The target is an FeS cluster biogenesis domain-containing protein from Brevibacillus.

Target sequence: MGKEAGNENMELSVKDAAHSELSKLSFPKDTALRIDVVMSGDCGCAFSVQLAVDELRKNDTLVYQNKIPFCIDLLTKRNLGEVLTIDYNPDQGFTLSSPEELFSDRLRIRTS

Starting nanobody sequence: ELQLVESGGGLVQAGGSLTVSCAASGFTVSDYLMGWSRQAPGKERELVAGITFNGRIAYADTVKGRFTISRDNAKNTLYLQMNSLKPEDTAMYYCARLSPSVSSSADSFKYWGQGTQVTVSG

Computed backbone of the complex, before any changes:
């Protein structure tokens, strides 16, 4: 279990369907799948979640789940919560949720 | 208990200025995605300004250049400075703690207050 990789309380659950899809990705040295909040440009003042392969930064929380590295910064974790679930629906894409809310049900992994 | 209390609304002439305030308790404003929404009669609620925990700011196109969102971390308070007001800006203005969910606008507003009425005449 990689849930003790950082020094912060973070629980990340990756469902089997999501793991199968994420296993198809390559993670170059010093990269991880970043969980992030980004600005959306659609209505001018919207914010959304993102999953992206990104270079590790000094203050990231790094968590491994079945050999897949994930990272998240402190304030993103504070806004999304300390318990997160990643799943995958072949018709829509990846989901990211907490016990309290669904952040997205149609995420794609950004690799660039 | 989480609370958001808006104040500062009123009647103002077109072209005038007004600042509305939102006092927050139960959480630290600067740690969260925050915003202002408004609802005019017969219209759906729309988000007009947002500020991230990293201080990045976004505005709806209809208010860009006229409205300024800000926060005072010492007072745990969010502000919306509204300049060059138009009759179309007449609405109930709500302070909100935002969720980064873009699939539903109702789900994007996690907590909100009772609102403060802004009425622009002329």
């Amino acid at each position: 279990m990689g849930k003790e990789a950082g020094n912060e309380n973070m629980e990340l659950s990756v469902k089997d369907a999501a793991h199968s899809e994420l296993s198809k990705l390559s993670f170059p040295k010093d990269t991880a799948l970043r969980i992030d909040v980004v600005m959306s440009g659609d209505c001018g003042c919207a914010f959304s979640v993102q999953l992206a392969v990104d270079e590790l930064r000094k203050n990231d929380t790094l968590v491994y789940q079945n050999k897949i590295p994930f990272c998240i910064d402190l304030l993103t974790k504070r806004n999304l919560g300390e318990v997160l679930t990643i799943d995958y629906n072949p018709d829509q894409g990846f989901t990211l949720s907490s016990p309290e809310e669904l952040f997205s049900d149609r995420l794609r992994i950004r690799t660039s | 208990e989480l609370q958001l209390v808006e104040s500062g609304g009123g009647l103002v002439q077109a072209g005038g200025s007004l600042t509305v305030s939102c006092a927050a308790s139960g959480f630290t404003v600067s740690d969260y995605l925050m915003g202002w929404s408004r609802q005019a009669p017969g219209k759906e609620r729309e988000l007009v300004a947002g500020i991230t925990f990293n201080g990045r700011i976004a505005y709806a196109d209809t208010v860009k250049g006229r409205f300024t969102i800000s926060r005072d971390n010492a007072k745990n308070t969010l502000y919306l400075q509204m300049n060059s007001l138009k009759p179309e800006d007449t609405a109930m203005y709500y302070c909100a703690r935002l969720s980064p969910s873009v699939s539903s606008s109702a789900d994007s507003f996690k907590y909100w207050g009772q609102g403060t009425q802004v009425t622009v005449s002329g």

All structures are generated by a model, and the effects on binding are predicted from them rather than measured.

## Step 1: Ser101

Changing serine 101 to tyrosine in the binder's CDR3 (numbered sequentially along the chain) is predicted to disfavor binding. The serine rests against target Phe103, whereas the tyrosine variant cannot be placed reliably on the target. The aromatic ring may be hard to accommodate here, and the starting sequence remains the working design.

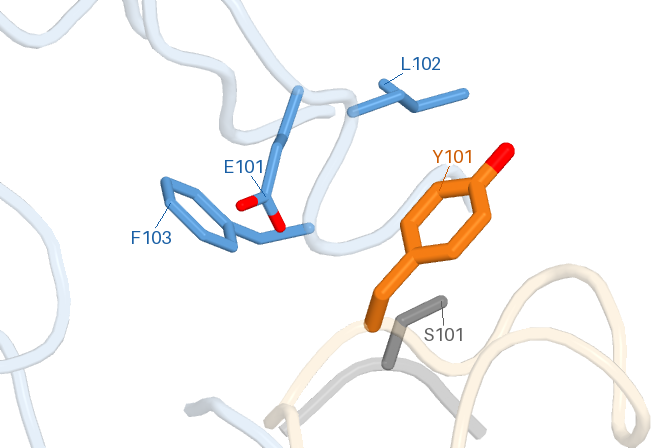
Serine 101 to tyrosine, with the old side chain in gray, the new one in orange, and target Glu101, Leu102 and Phe103 in blue. Each close-up shows one of several predicted models, with close polar atoms joined by dashes; a bond that most other predictions lack is treated as absent in the text.

## Step 2: Asp107

The model suggests that changing aspartate 107 to asparagine leaves affinity higher than before. Neither residue makes a persistent contact from this CDR3 position, so the contacts do not explain the gain. Removing a negative charge while keeping the shape may help indirectly. The edit is carried forward.

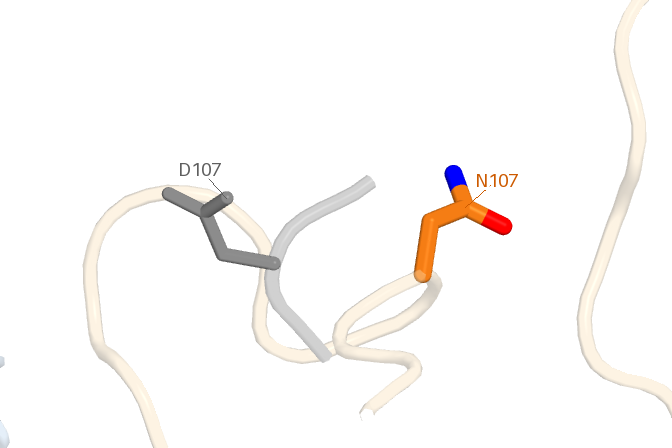
Aspartate 107 to asparagine, with the old binder overlaid on the new pose and no target residue near enough to draw.

## Step 3: Phe53 and Lys110

The variant combining phenylalanine 53 to valine with lysine 110 to tyrosine has far lower predicted affinity than the working design. In CDR2, Phe53 lies against target Val37, Leu75, Thr76 and Asn79, while Lys110 in CDR3 forms a salt bridge with target Glu101. The variant yields no dependable complex. Losing the broad ring, the charge pair or both could be responsible.

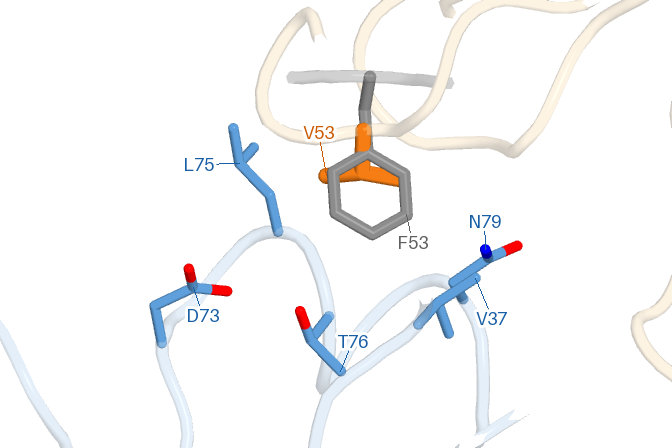
Phenylalanine 53 to valine, beside target Val37, Asp73, Leu75, Thr76 and Asn79.

## Step 4: Ser105

With serine 105 changed to alanine, computed binding comes out about equal to that of the working design. Neither side chain engages the target consistently, which suggests that this CDR3 hydroxyl contributes little. The serine is retained.

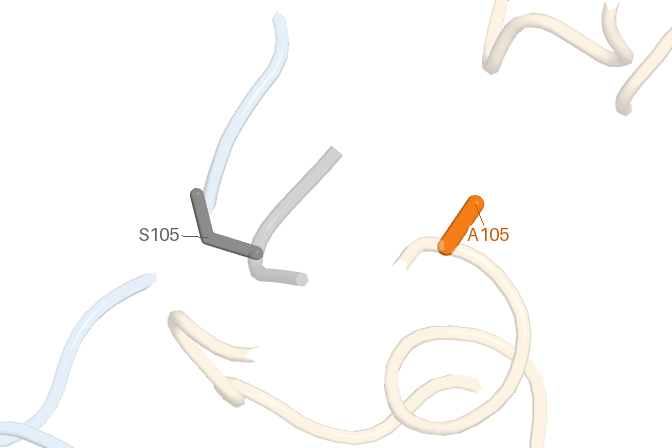
Serine 105 to alanine, with the old binder overlaid on the new pose and no target residue within drawing range.

## Step 5: Pro100

Changing proline 100 to phenylalanine in CDR3 strongly disfavors modelled binding. Proline sits in a largely hydrophobic patch formed by target Val37, Ser48, Val49, Leu80 and Phe103. Phenylalanine reaches most of these and Phe47, but the backbone hydrogen bond from binder Val102 to target Phe103 disappears, as does the salt bridge from binder Lys110 to target Glu101. A larger residue without proline's backbone constraint probably displaces the loop.

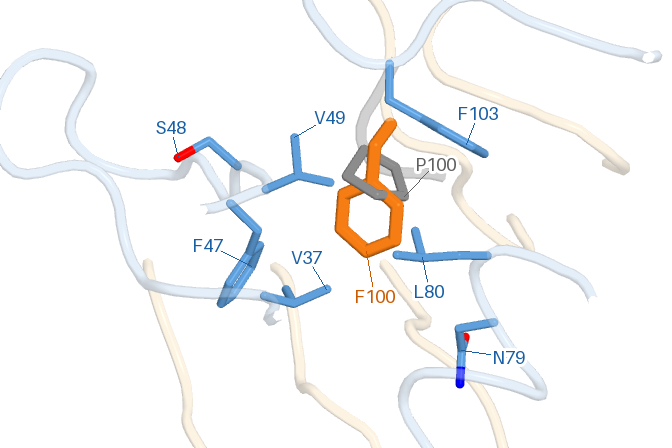
Proline 100 to phenylalanine, among target residues including Val37, Phe47, Val49, Leu80 and Phe103.

## Step 6: Arg56 and Ser101

The model suggests that changing arginine 56 to methionine and serine 101 to isoleucine leaves affinity about where it was. In CDR2, arginine only grazes target Val37 and Met39, whereas methionine packs against Val38 and Met39. Isoleucine trades the serine's hydrogen bond to the backbone of target Leu102 for packing against Glu101 and Phe103, and binder Pro100 loses touch with target Val37. Gains and losses may cancel, and neither edit is kept.

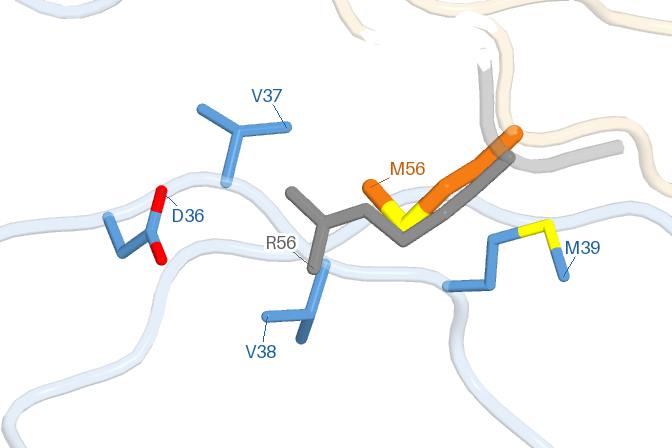
Arginine 56 to methionine, alongside target Asp36, Val37, Val38 and Met39.

## Step 7: Tyr59

The tyrosine 59 to arginine variant is similar to the working design in predicted affinity. Both residues merely brush the target loop at Gly44 and Cys45, so this CDR2 position seems too peripheral for the added charge to matter. Tyrosine stays.

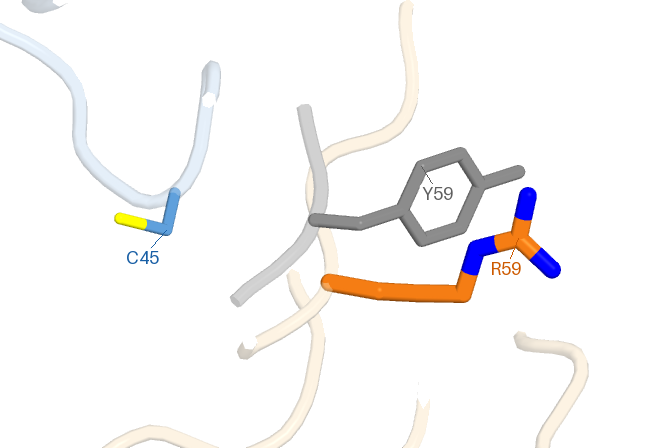
Tyrosine 59 to arginine, near target Cys45.

## Step 8: Thr52

With threonine 52 changed to isoleucine, modelled binding is about level with that of the working design. From CDR2, threonine contacts target Met39 and Phe47, and isoleucine adds Val38. The extra hydrophobic contact brings no evident benefit, and the edit is set aside.

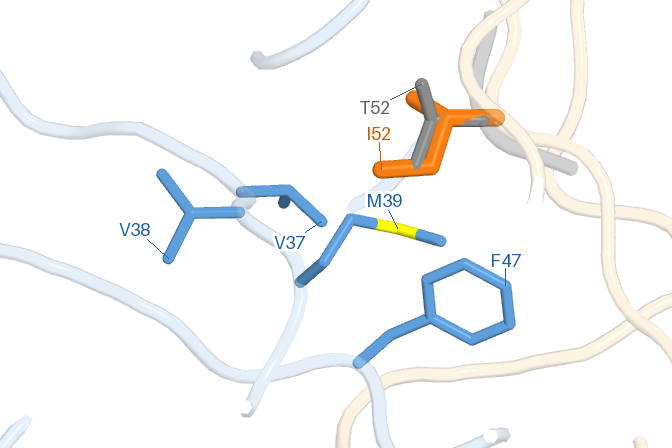
Threonine 52 to isoleucine, with target Val37, Val38, Met39 and Phe47.

## Step 9: Ala106

Changing alanine 106 to glycine in CDR3 is predicted to favor binding. Neither residue holds a lasting contact with the target, so any explanation is indirect. Glycine permits backbone angles that alanine resists and may let the loop settle more comfortably. Gly106 joins Asn107 in the working design.

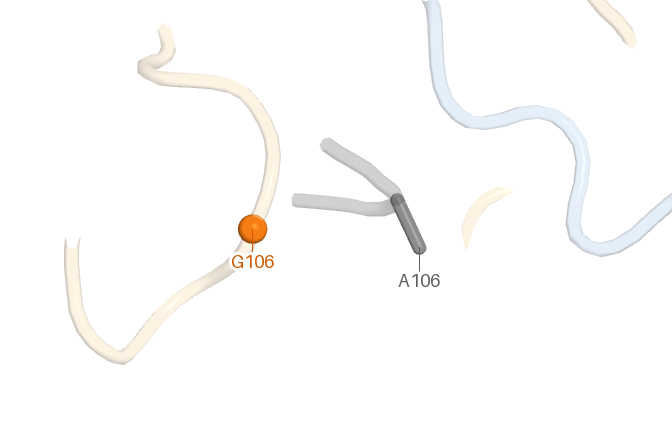
Alanine 106 to glycine, with the old binder overlaid on the new pose and no target residue close enough to show.

## Step 10: Met34 and Phe53

The model suggests that changing methionine 34 to serine and phenylalanine 53 to valine leaves affinity far lower than before. Binder Met34, in CDR1, has only a glancing contact with target Phe47, while Phe53 covers target Val37 and the helical residues Leu75, Thr76 and Asn79. No convincing bound arrangement emerges for the variant. The parallel with step 3 casts suspicion on Val53, but neither step isolates that edit.

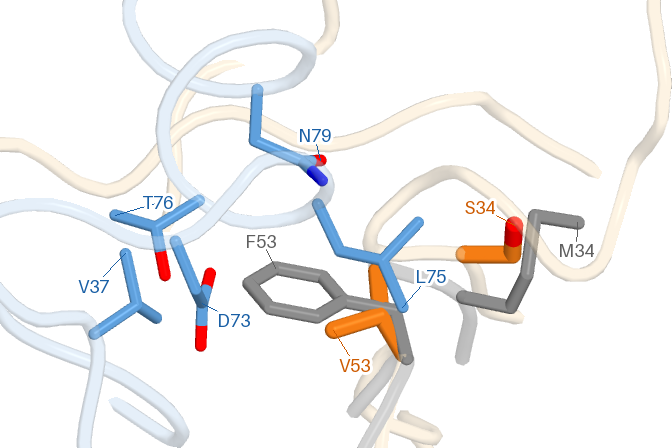
Phenylalanine 53 to valine and methionine 34 to serine, with target Val37, Asp73, Leu75, Thr76 and Asn79.

## Step 11: Ser108

For the serine 108 to methionine variant, computed affinity is similar to that of the working design. This CDR3 serine hydrogen-bonds to target Glu101, and methionine finds no stable partner. Binder Arg56 meanwhile gains packing against target Met39, which may offset the loss. The edit is not adopted.

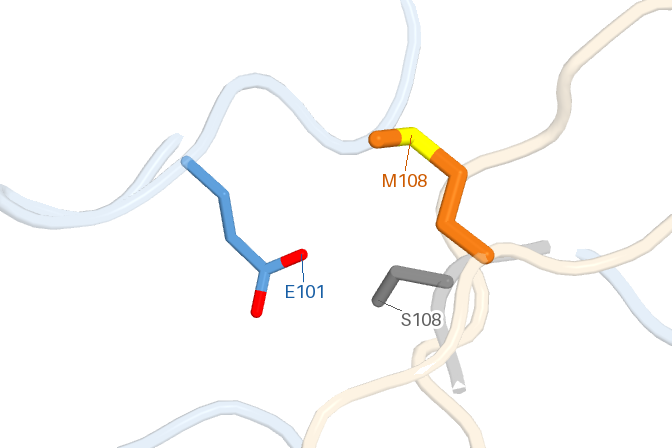
Serine 108 to methionine, near target Glu101.

## Step 12: Leu33

With leucine 33 changed to lysine, predicted binding comes out far weaker than for the working design. This CDR1 leucine nestles against target Val37 and Phe47, and its backbone hydrogen-bonds to Asn79. The lysine variant has no well-defined placement, plausibly because burying a charge against those nonpolar side chains is costly.

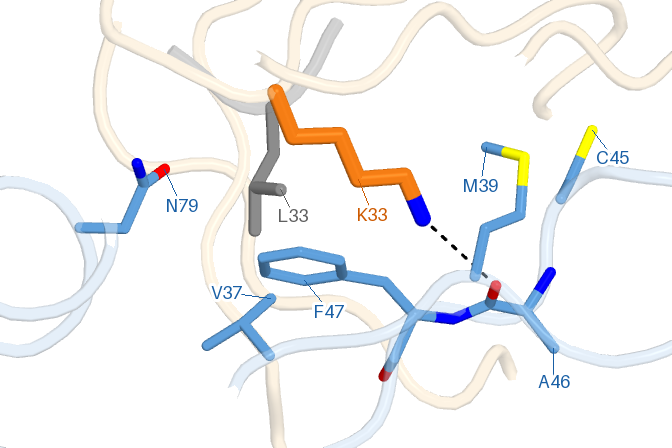
Leucine 33 to lysine, among target residues including Val37, Phe47 and Asn79.

## Step 13: Leu33

Changing leucine 33 to glutamine strongly disfavors binding in the model. Glutamine preserves the backbone hydrogen bond to target Asn79 and the contact with Phe47, but loses Val37. Since a neutral polar residue also fares poorly, the position appears to need hydrophobic character, and leucine is retained.

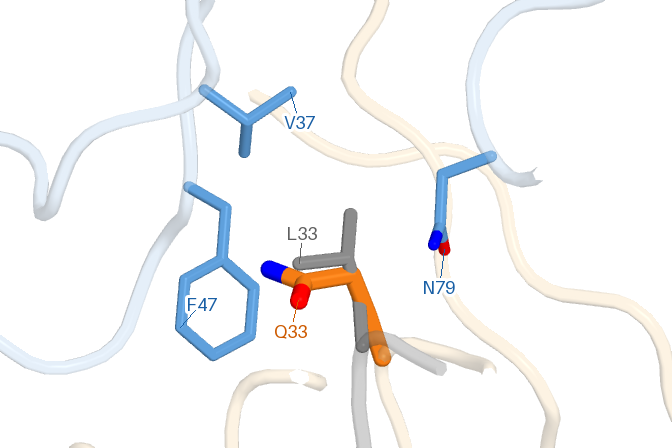
Leucine 33 to glutamine, with target Val37, Phe47 and Asn79.

## Step 14: Asp31

The model suggests that changing aspartate 31 to glycine lowers affinity. From CDR1, aspartate forms a salt bridge with target Arg78 and leans on Leu75. Glycine keeps only the backbone hydrogen bond to target Asn79, which implies that the acidic side chain makes its own contribution on this helix. Aspartate stays.

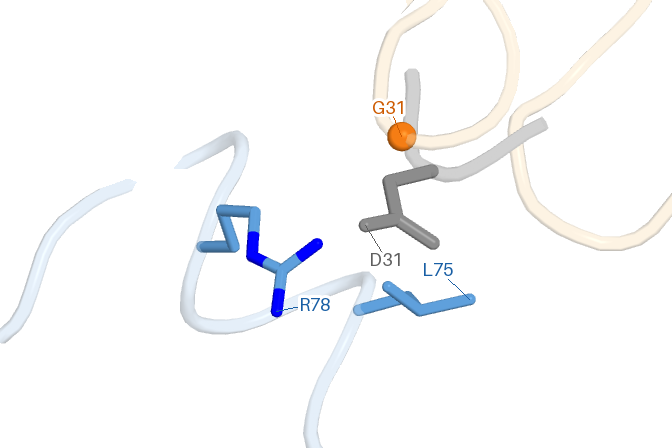
Aspartate 31 to glycine, beside target Leu75 and Arg78.

## Step 15: Tyr32

The tyrosine 32 to leucine variant has lower predicted affinity than the working design. The CDR1 tyrosine lies against target Arg78, whereas leucine loses that contact and only skims Asn79. An aromatic face can interact favorably with arginine's flat, charged group, which may explain why an aliphatic substitute falls short. The edit is dropped.

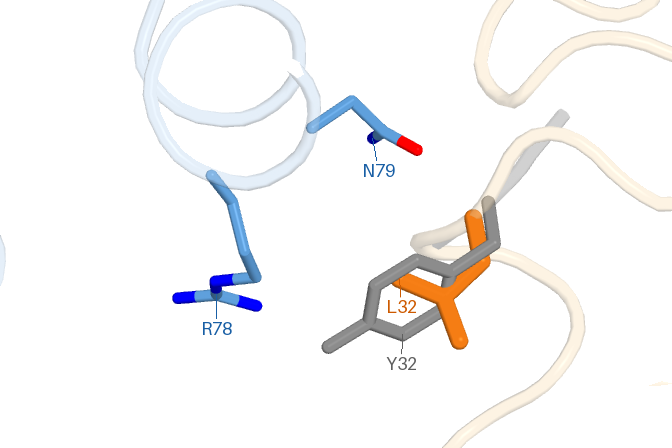
Tyrosine 32 to leucine, beside target Arg78 and Asn79.

## Step 16: Arg56

With arginine 56 changed to asparagine, computed binding roughly matches that of the working design. Asparagine makes fuller contact with target Met39. Elsewhere, binder Ala58 gains contact with target Ala46, while binder Leu47 loses target Cys45. As in step 6, the positive charge seems dispensable, although arginine is kept.

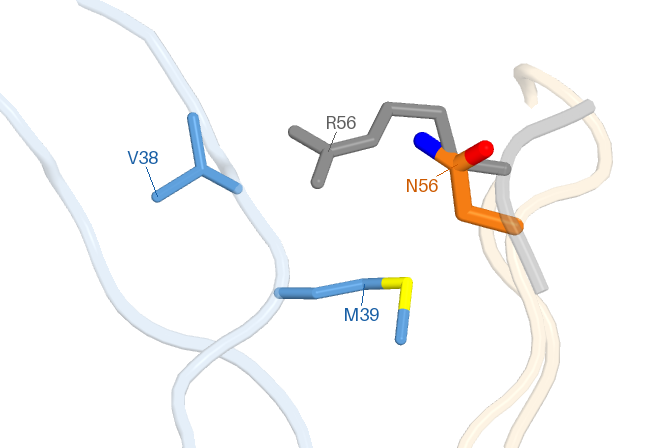
Arginine 56 to asparagine, near target Val38 and Met39.

## Step 17: Pro100

Changing proline 100 to arginine is expected to disfavor binding severely. In the working design, proline fits against target Val37, Phe47, Ser48, Val49, Leu80 and Phe103, and with arginine the model finds no reliable complex. Taken with step 5, this suggests that the patch suits a compact, rigid, nonpolar residue. Proline remains.

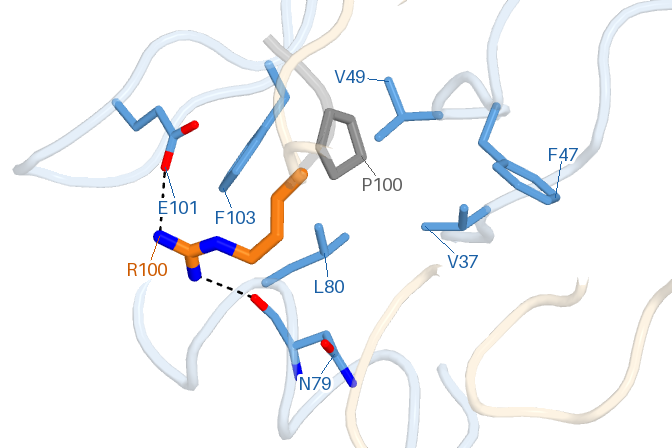
Proline 100 to arginine, among target residues including Val37, Phe47, Val49, Leu80 and Phe103.

## Step 18: Ser101

The model suggests that changing serine 101 to leucine leaves affinity far lower than before. Here serine lightly touches target Glu101, Leu102 and Phe103, while leucine packs against Phe103 alone. These contacts do not account for so large a loss. Shape may matter more than size, since tyrosine was also unfavorable but isoleucine was tolerated alongside a second edit. Serine is retained.

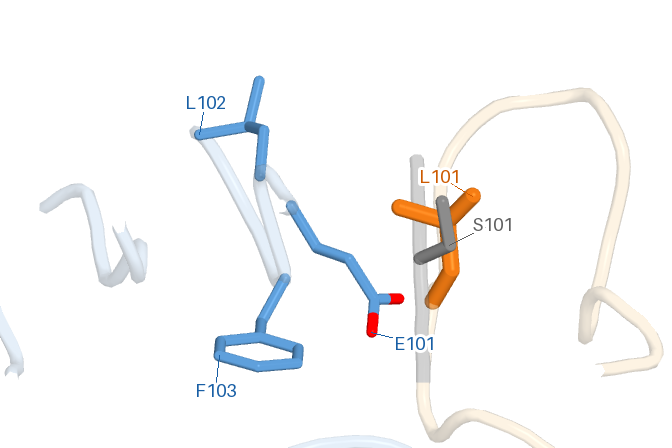
Serine 101 to leucine, with target Glu101, Leu102 and Phe103.

## Step 19: Thr52 and Ser105

The variant combining threonine 52 to aspartate with serine 105 to glycine has far higher predicted affinity than the working design. Aspartate keeps the threonine's contacts with target Met39 and Phe47, and glycine just reaches target Gly44, where serine had no regular partner. Binder Arg56 gains packing against target Met39, while binder Pro100 loses target Val37. These modest shifts do not explain the size of the gain. Added CDR3 flexibility may contribute, but neither edit is tested alone. Both are carried forward.

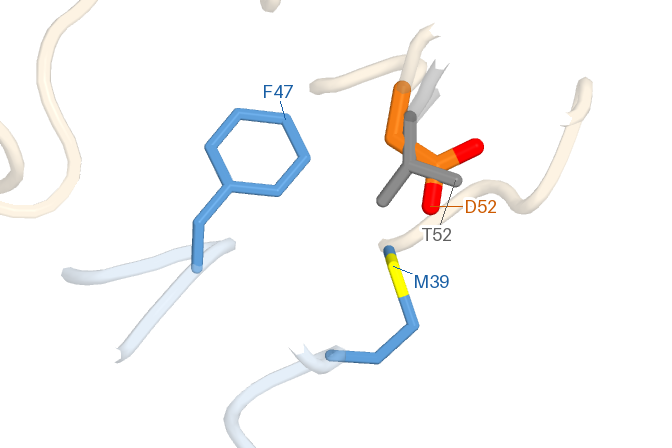
Threonine 52 to aspartate, beside target Met39 and Phe47.

## The resulting design

The best design overall carries threonine 52 to aspartate, serine 105 to glycine, alanine 106 to glycine and aspartate 107 to asparagine. Its interface is modelled with confidence, and its predicted binding is far stronger than that of the start.

Final sequence: ELQLVESGGGLVQAGGSLTVSCAASGFTVSDYLMGWSRQAPGKERELVAGIDFNGRIAYADTVKGRFTISRDNAKNTLYLQMNSLKPEDTAMYYCARLSPSVSSGGNSFKYWGQGTQVTVSG

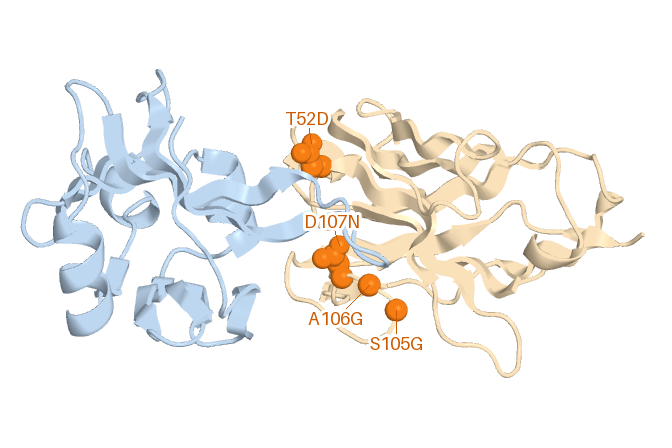
The final complex, with the target in pale blue, the binder in pale orange and the side chains that differ from the start as orange spheres.

The predictions favor a binder that covers the target's hydrophobic strand residues with well-fitted nonpolar side chains: leucine at position 33 against Val37 and Phe47, and proline at 100 against Phe47, Val49 and Phe103. Along the target helix, they favor an acidic residue at 31 and an aromatic one at 32, both facing Arg78. Phenylalanine at 53 on the same helix and lysine at 110 opposite target Glu101 also appear worth keeping, although that evidence comes only from paired edits.

In CDR3, the preference is for serine at 101, glycine at 106 and asparagine at 107, which in the final complex hydrogen-bonds to the backbone of target Ala46 and Phe47. Binder Asp52 and Gly105 are favored as a pair, while the substitutions tried at 56, 59 and 108 make little difference. The predictions argue against polar residues at 33, bulky ones at 100, leucine or tyrosine at 101, and removing the side chains that engage target Arg78.